Side-chain changes in a minibinder against a DUF3347 domain-containing protein

The target was a DUF3347 domain-containing protein from Cytophagales: MKKLIALLGLTLILTSCGSGAKETKQETATESANPVESYLAIKDALVKTDAAEASKAAKAFLKSNSNQKLDSSLETIANTSDVKIQRQAFETLSMEMYEVVKANNNETPLYKQYCPMAFNNQGAYWLAAEEEVNNPYFGDLMLHCGSVEEVIQ

The starting binder had the sequence: SEIARIKRKYKEAGRREWERYMRKRRRILARAGELSREELEEELRELREEAYNNVMEDDDKMLAQIAALQ

In silico complex, binder last:
Amino acid sequence: MKKLIALLGLTLILTSCGSGAKETKQETATESANPVESYLAIKDALVKTDAAEASKAAKAFLKSNSNQKLDSSLETIANTSDVKIQRQAFETLSMEMYEVVKANNNETPLYKQYCPMAFNNQGAYWLAAEEEVNNPYFGDLMLHCGSVEEVIQ
Amino acid sequence: SEIARIKRKYKEAGRREWERYMRKRRRILARAGELSREELEEELRELREEAYNNVMEDDDKMLAQIAALQ
Repeated sequence: MKKLIALLGLTLILTSCGSGAKETKQETATESANPVESYLAIKDALVKTDAAEASKAAKAFLKSNSNQKLDSSLETIANTSDVKIQRQAFETLSMEMYEVVKANNNETPLYKQYCPMAFNNQGAYWLAAEEEVNNPYFGDLMLHCGSVEEVIQ
Repeated sequence: SEIARIKRKYKEAGRREWERYMRKRRRILARAGELSREELEEELRELREEAYNNVMEDDDKMLAQIAALQ
């Protein structure tokens, strides 16, 4: 077995004994959460109609992302300040993430939610960790538009 | 801040539009037994189109007002 380990390079972990300067940027960057948490950060920003936060969250997701299928959608969200463009790409990202989570066994449920009014009544899906509908395509303008269509576990 | 005030104004407008939509939807559904499936779907589609247009008009206004403060 390779000793990447360095691991102990846990110097960071060593610092958890004392305190101090264990906050190297590299460790912070590699702590990027699982893909679901990264996706949900984008969703929550769009629920608030916060394009800057959505872009920042998409950039963070790109840094940790190993699934190339998500790159195009994430880059679109990351590289604009126009929330309408971000929301269009987010629908694509949502369906890409749906395939990711369906392929894995999840220990906690995710909720595939649907709003029939999104995108001029085309309808759109997203994923949420909670049953409560907080719509990322309208934000506060139609916050509760939607319903749970599937529980993914 | 002025952005926060604009967002609160449009949050209240959105709440009113959602309540109006839900009220009209309940009225249509209360008559569902009098309608064919095609008629019901058409009435619901027309209602969604009305609500979408109202919300998108408000969204455009909100975003334009926020952009004007940059």

No experiment stood behind the structures or binding outcomes described here; all were computed predictions.

The first variant changed the binder's Y to F at position 52 and D to Y at position 59. Against its parent, the best design so far and here the starting binder, it was at a large predicted disadvantage. Both positions lay in helix 2, where Y52 had packed against target F119, N120 and F138 and hydrogen-bonded to the N120 backbone, while D59 had rested on target L141. The variant could not be placed reliably on the target.

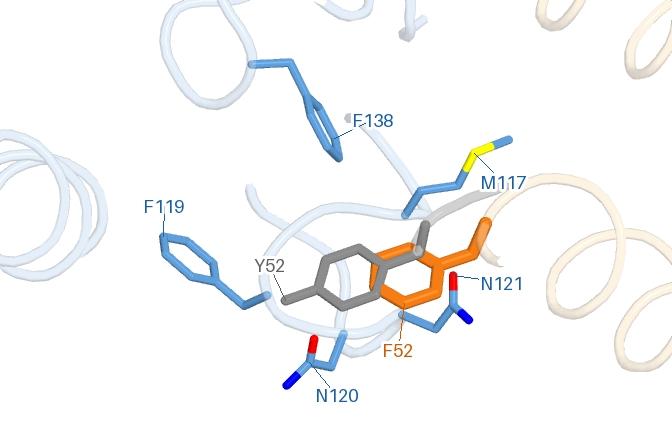
Y to F at position 52, with the old side chain gray, the new one orange and target residues, including F119, N120 and F138, blue. Only one of the repeated predictions is pictured each time, with dashes for its possible hydrogen bonds; the text counts only contacts that most of the models share.

Changing K to E at position 11, in helix 1, was predicted to be highly unfavorable for binding. K11 had lain against target D140, so repulsion between like charges was a plausible cause, although no dependable structure emerged.

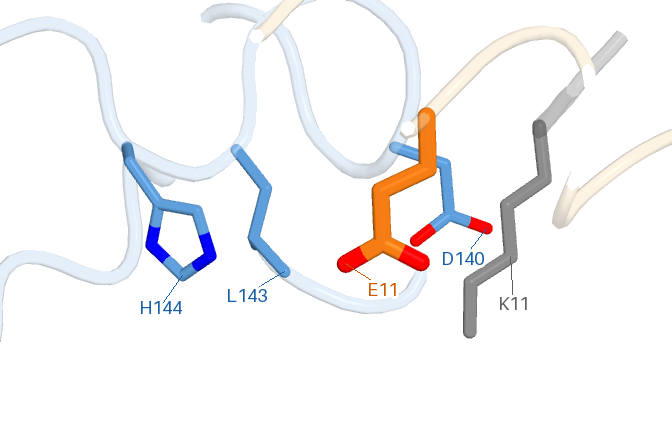
K to E at position 11, near target D140, L143 and H144.

The binder with only Y to F at position 52 was expected to grip the target less tightly. Its placement was uncertain, but phenylalanine lacks the hydroxyl that presumably bonded to target N120. The larger loss in the first variant suggested that tyrosine at position 59 had added a further cost.

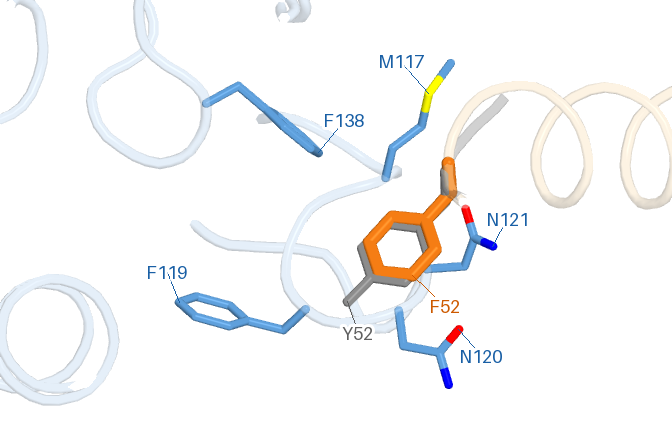
Y to F at position 52, near target F119, N120 and F138.

Introduced together, V to M at position 55 and D to Q at position 60 severely compromised predicted affinity. In helix 2, V55 had nestled against target F138, L141 and M142, and D60 had formed a salt bridge with target K84. Crowding by methionine or loss of the charge could have been responsible; the new contacts were unresolved.

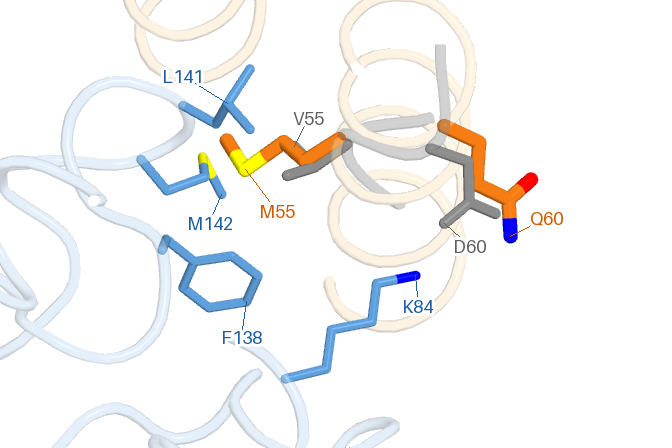
V to M at position 55 and D to Q at position 60, overlaid on the parent's pose near target K84, F138, L141 and M142.

The next variant combined R to K at position 15, Y to H at position 52 and D to Y at position 59. The computed comparison strongly favored the parent. R15 had only grazed target D140, so the changes in helix 2 seemed likelier causes, but without a reliable complex their effects could not be separated.

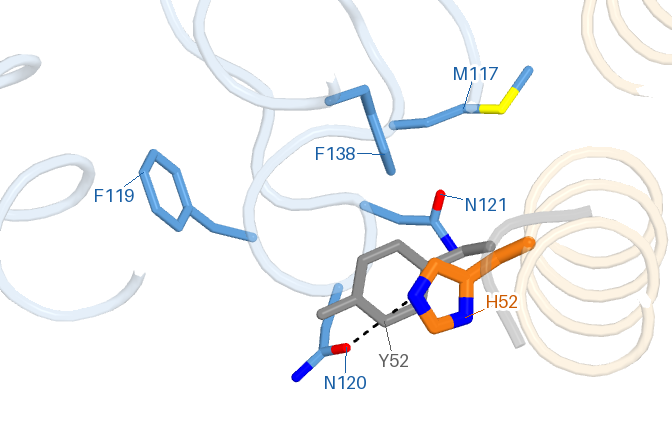
Y to H at position 52, near target F119, N120 and F138.

Replacing G with E at position 14 was modelled as very unfavorable for binding. This helix 1 glycine had lightly touched target D140 and L141. Glutamate, which left the binder without a clear placement, would have brought both bulk and negative charge near that aspartate.

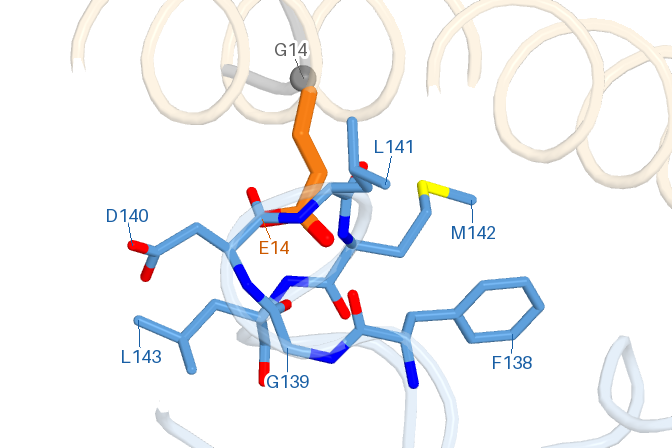
G to E at position 14, overlaid on the parent's pose near target D140 and L141.

With G to A at position 14, the binder was predicted to hold the target far less tightly. No trustworthy complex emerged. Since even a methyl group was costly, lack of room beside target D140 and L141 explained both changes here better than charge alone did.

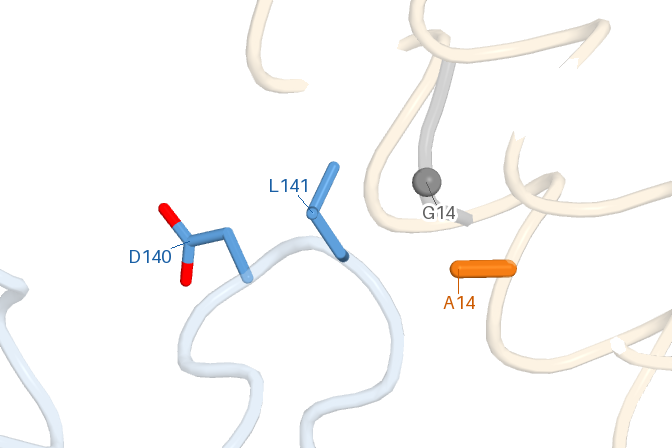
G to A at position 14, near target D140 and L141.

Introducing R to F at position 48, D to G at position 59 and L to E at position 63 greatly reduced computed affinity. These helix 2 residues had met target P116 and M117, L141, and V83, respectively. The new arrangement was uncertain, though glycine may have loosened the helix and glutamate would be a poor partner for valine.

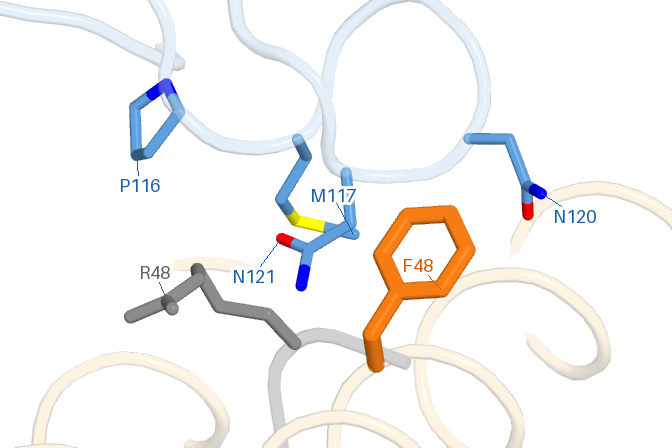
R to F at position 48, near target P116 and M117.

A variant with R to H at position 48, Y to D at position 52 and M to F at position 62 fell far behind the parent in predicted binding. It had no well-defined bound position. Aspartate probably could not replace the aromatic packing of Y52, but the residues meeting target P116 and M117 (R48) and T49 (M62) had changed too.

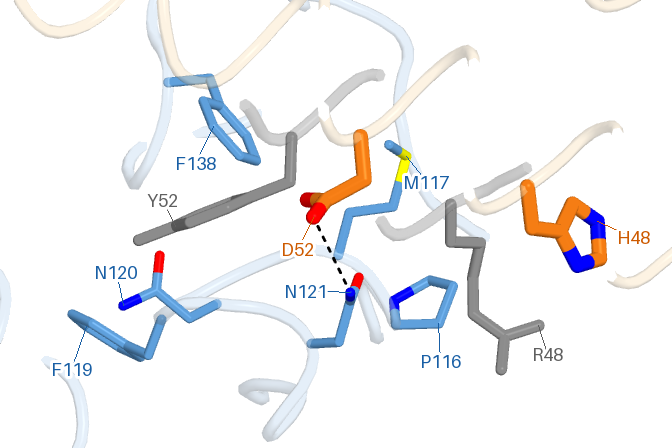
Y to D at position 52 and R to H at position 48, near target P116, M117, F119, N120 and F138.

Together, W to Y at position 18, R to Y at position 48 and M to I at position 56 were predicted to be unfavorable for binding. W18, in helix 1, had covered target M142, H144 and C145, whereas M56 had only brushed target K84 and F138. A smaller ring at position 18 or the loss of R48 packing may have mattered, but the model was too uncertain to tell.

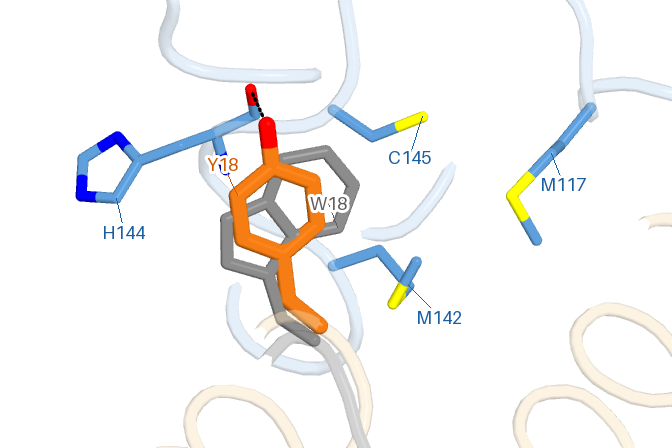
W to Y at position 18, near target M142, H144 and C145.

The form carrying E to Y at position 49, in helix 2, was expected to grip less tightly. Glutamate had scarcely reached target N121, while tyrosine packed against N120 and N121. The added contact did not explain the loss.

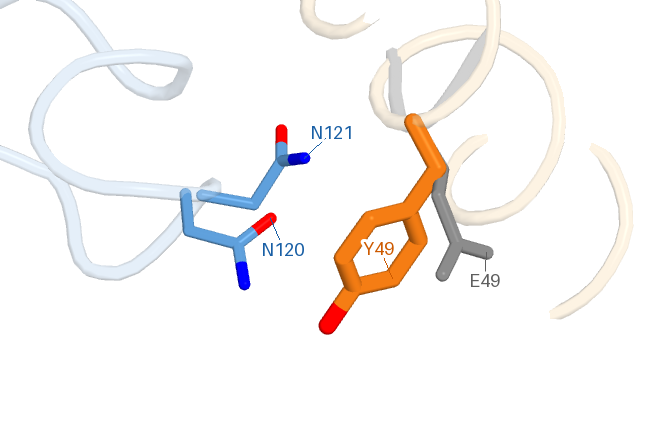
E to Y at position 49, near target N120 and N121.

Once K to W at position 7, Y to V at position 21 and D to A at position 59 were introduced, predicted affinity dropped sharply. In helix 1, K7 had skirted target K48 and T49, and Y21 had leaned on target M117. Added bulk at position 7 or lost reach at the other two might have contributed, although no reliable structure showed this.

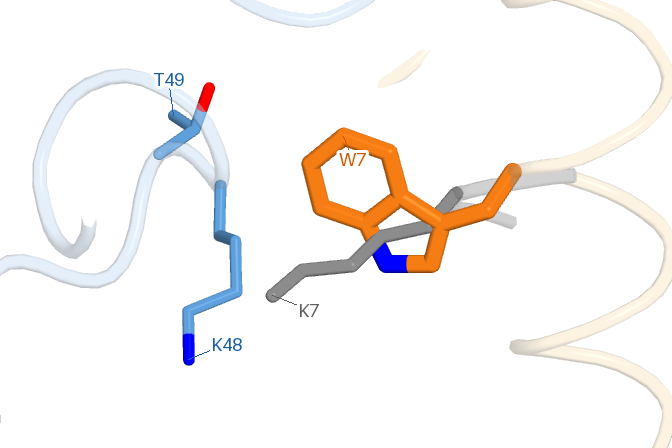
K to W at position 7, near target K48 and T49.

Compared with the parent, still the starting binder, L to Y at position 44 with V to T at position 55 held the predicted advantage, and both changes were carried forward. Position 44, in helix 2, made no lasting target contact before or after. Threonine kept valine's contacts with target F138, L141 and M142, probably because the two share a compact, branched shape that methionine lacks. These contacts did not explain the gain, and neither change was tested alone.

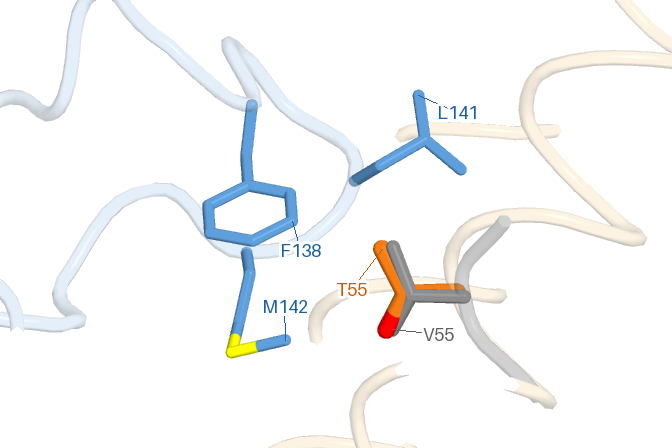
V to T at position 55, near target F138, L141 and M142.

In this new parent, K to E at position 7 with E to R at position 49 was computed to be strongly unfavorable for binding. The parent's K7 hydrogen-bonded to the backbone of target K48 and T49. A glutamate side chain cannot donate such bonds, which offered a possible reason, but the variant's placement was unclear and the arginine may also have mattered.

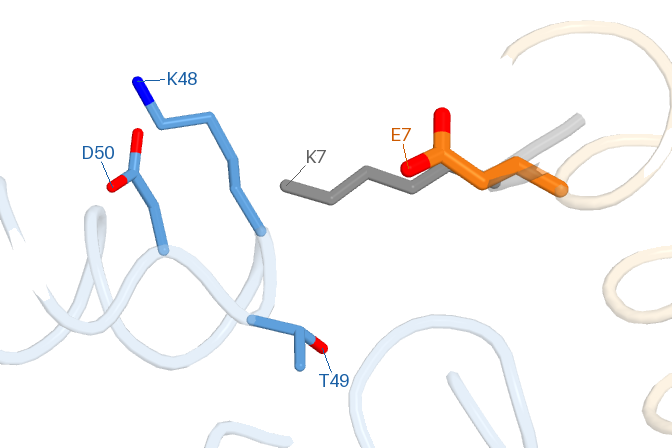
K to E at position 7, near target K48, T49 and D50.

The binder with D to E at position 59 was predicted to grip more tightly and became the parent. In the preceding design, aspartate had made only glancing contact with target K84, R87 and L141. Glutamate formed salt bridges with K84 and R87, presumably because its extra methylene supplied the reach. Elsewhere, binder M56 settled against target F138, while binder L63 lost its packing with target V83.

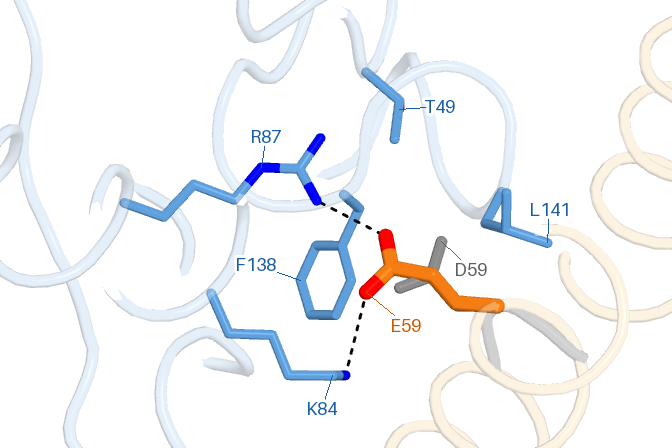
D to E at position 59, with the old binder overlaid on the new pose near target K84, R87 and L141.

Introduced into that parent, R to S at position 48, E to Y at position 49 and E to I at position 59 improved predicted affinity, and all were kept. Serine gave up arginine's packing against target P116 and M117 and its hydrogen bond to N121, while tyrosine packed against target N120 and N121. Isoleucine exchanged the salt bridges for hydrophobic contact with target F138 and L141. Tyrosine at position 49 had been unfavorable alone, so either its new surroundings suited it better or the other changes outweighed its cost.

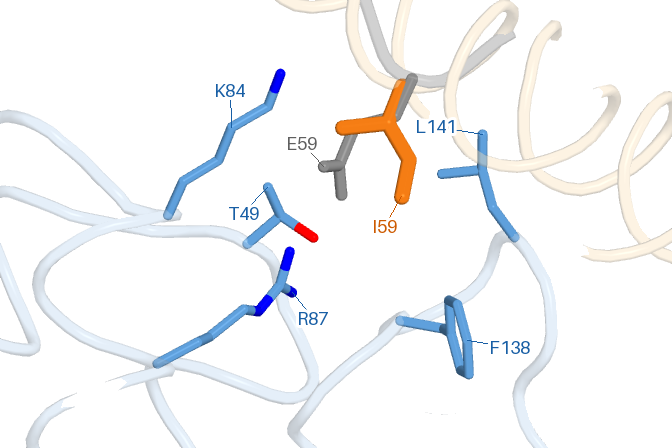
E to I at position 59, near target K84, R87, F138 and L141.

This variant was the best overall, with a confidently modelled interface and far better predicted binding than the start: SEIARIKRKYKEAGRREWERYMRKRRRILARAGELSREELEEEYRELSYEAYNNTMEDIDKMLAQIAALQ

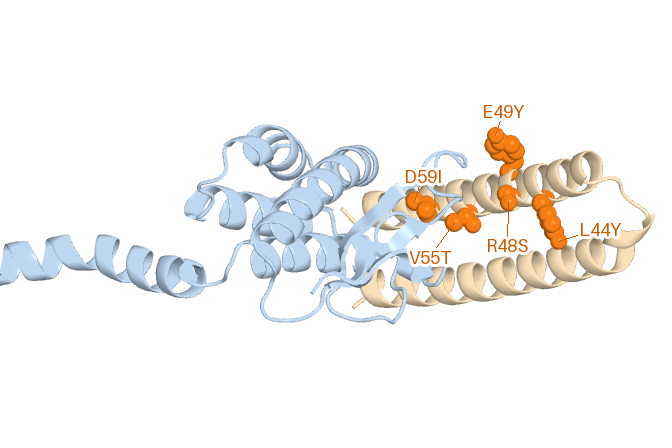
The final complex, with the target pale blue, the binder pale orange and side chains that differ from the start as orange spheres.

The predictions favored a binder that covered the hydrophobic target residues F138, L141 and M142, using Y10 and W18 from helix 1 and Y52, T55, M56, I59 and M62 from helix 2. Position 52 appeared to need tyrosine's hydroxyl as well as its ring, and position 55 suited a small branched side chain. Position 59 accommodated either a glutamate reaching target K84 and R87 or, alongside other changes, an isoleucine joining the hydrophobic patch. Around this center, the best binder kept K7 bonded to the backbone of target K48, K11 beside target D140, D60 paired with target K84, and Y21 and L63 against target M117 and V83, respectively.

The clearest things to avoid, according to the predictions, were an acid at position 11, a side chain in place of G14 and removal of the Y52 hydroxyl. Methionine at position 55 and charge changes at positions 7 and 60 were also suspect, though tested only in combination.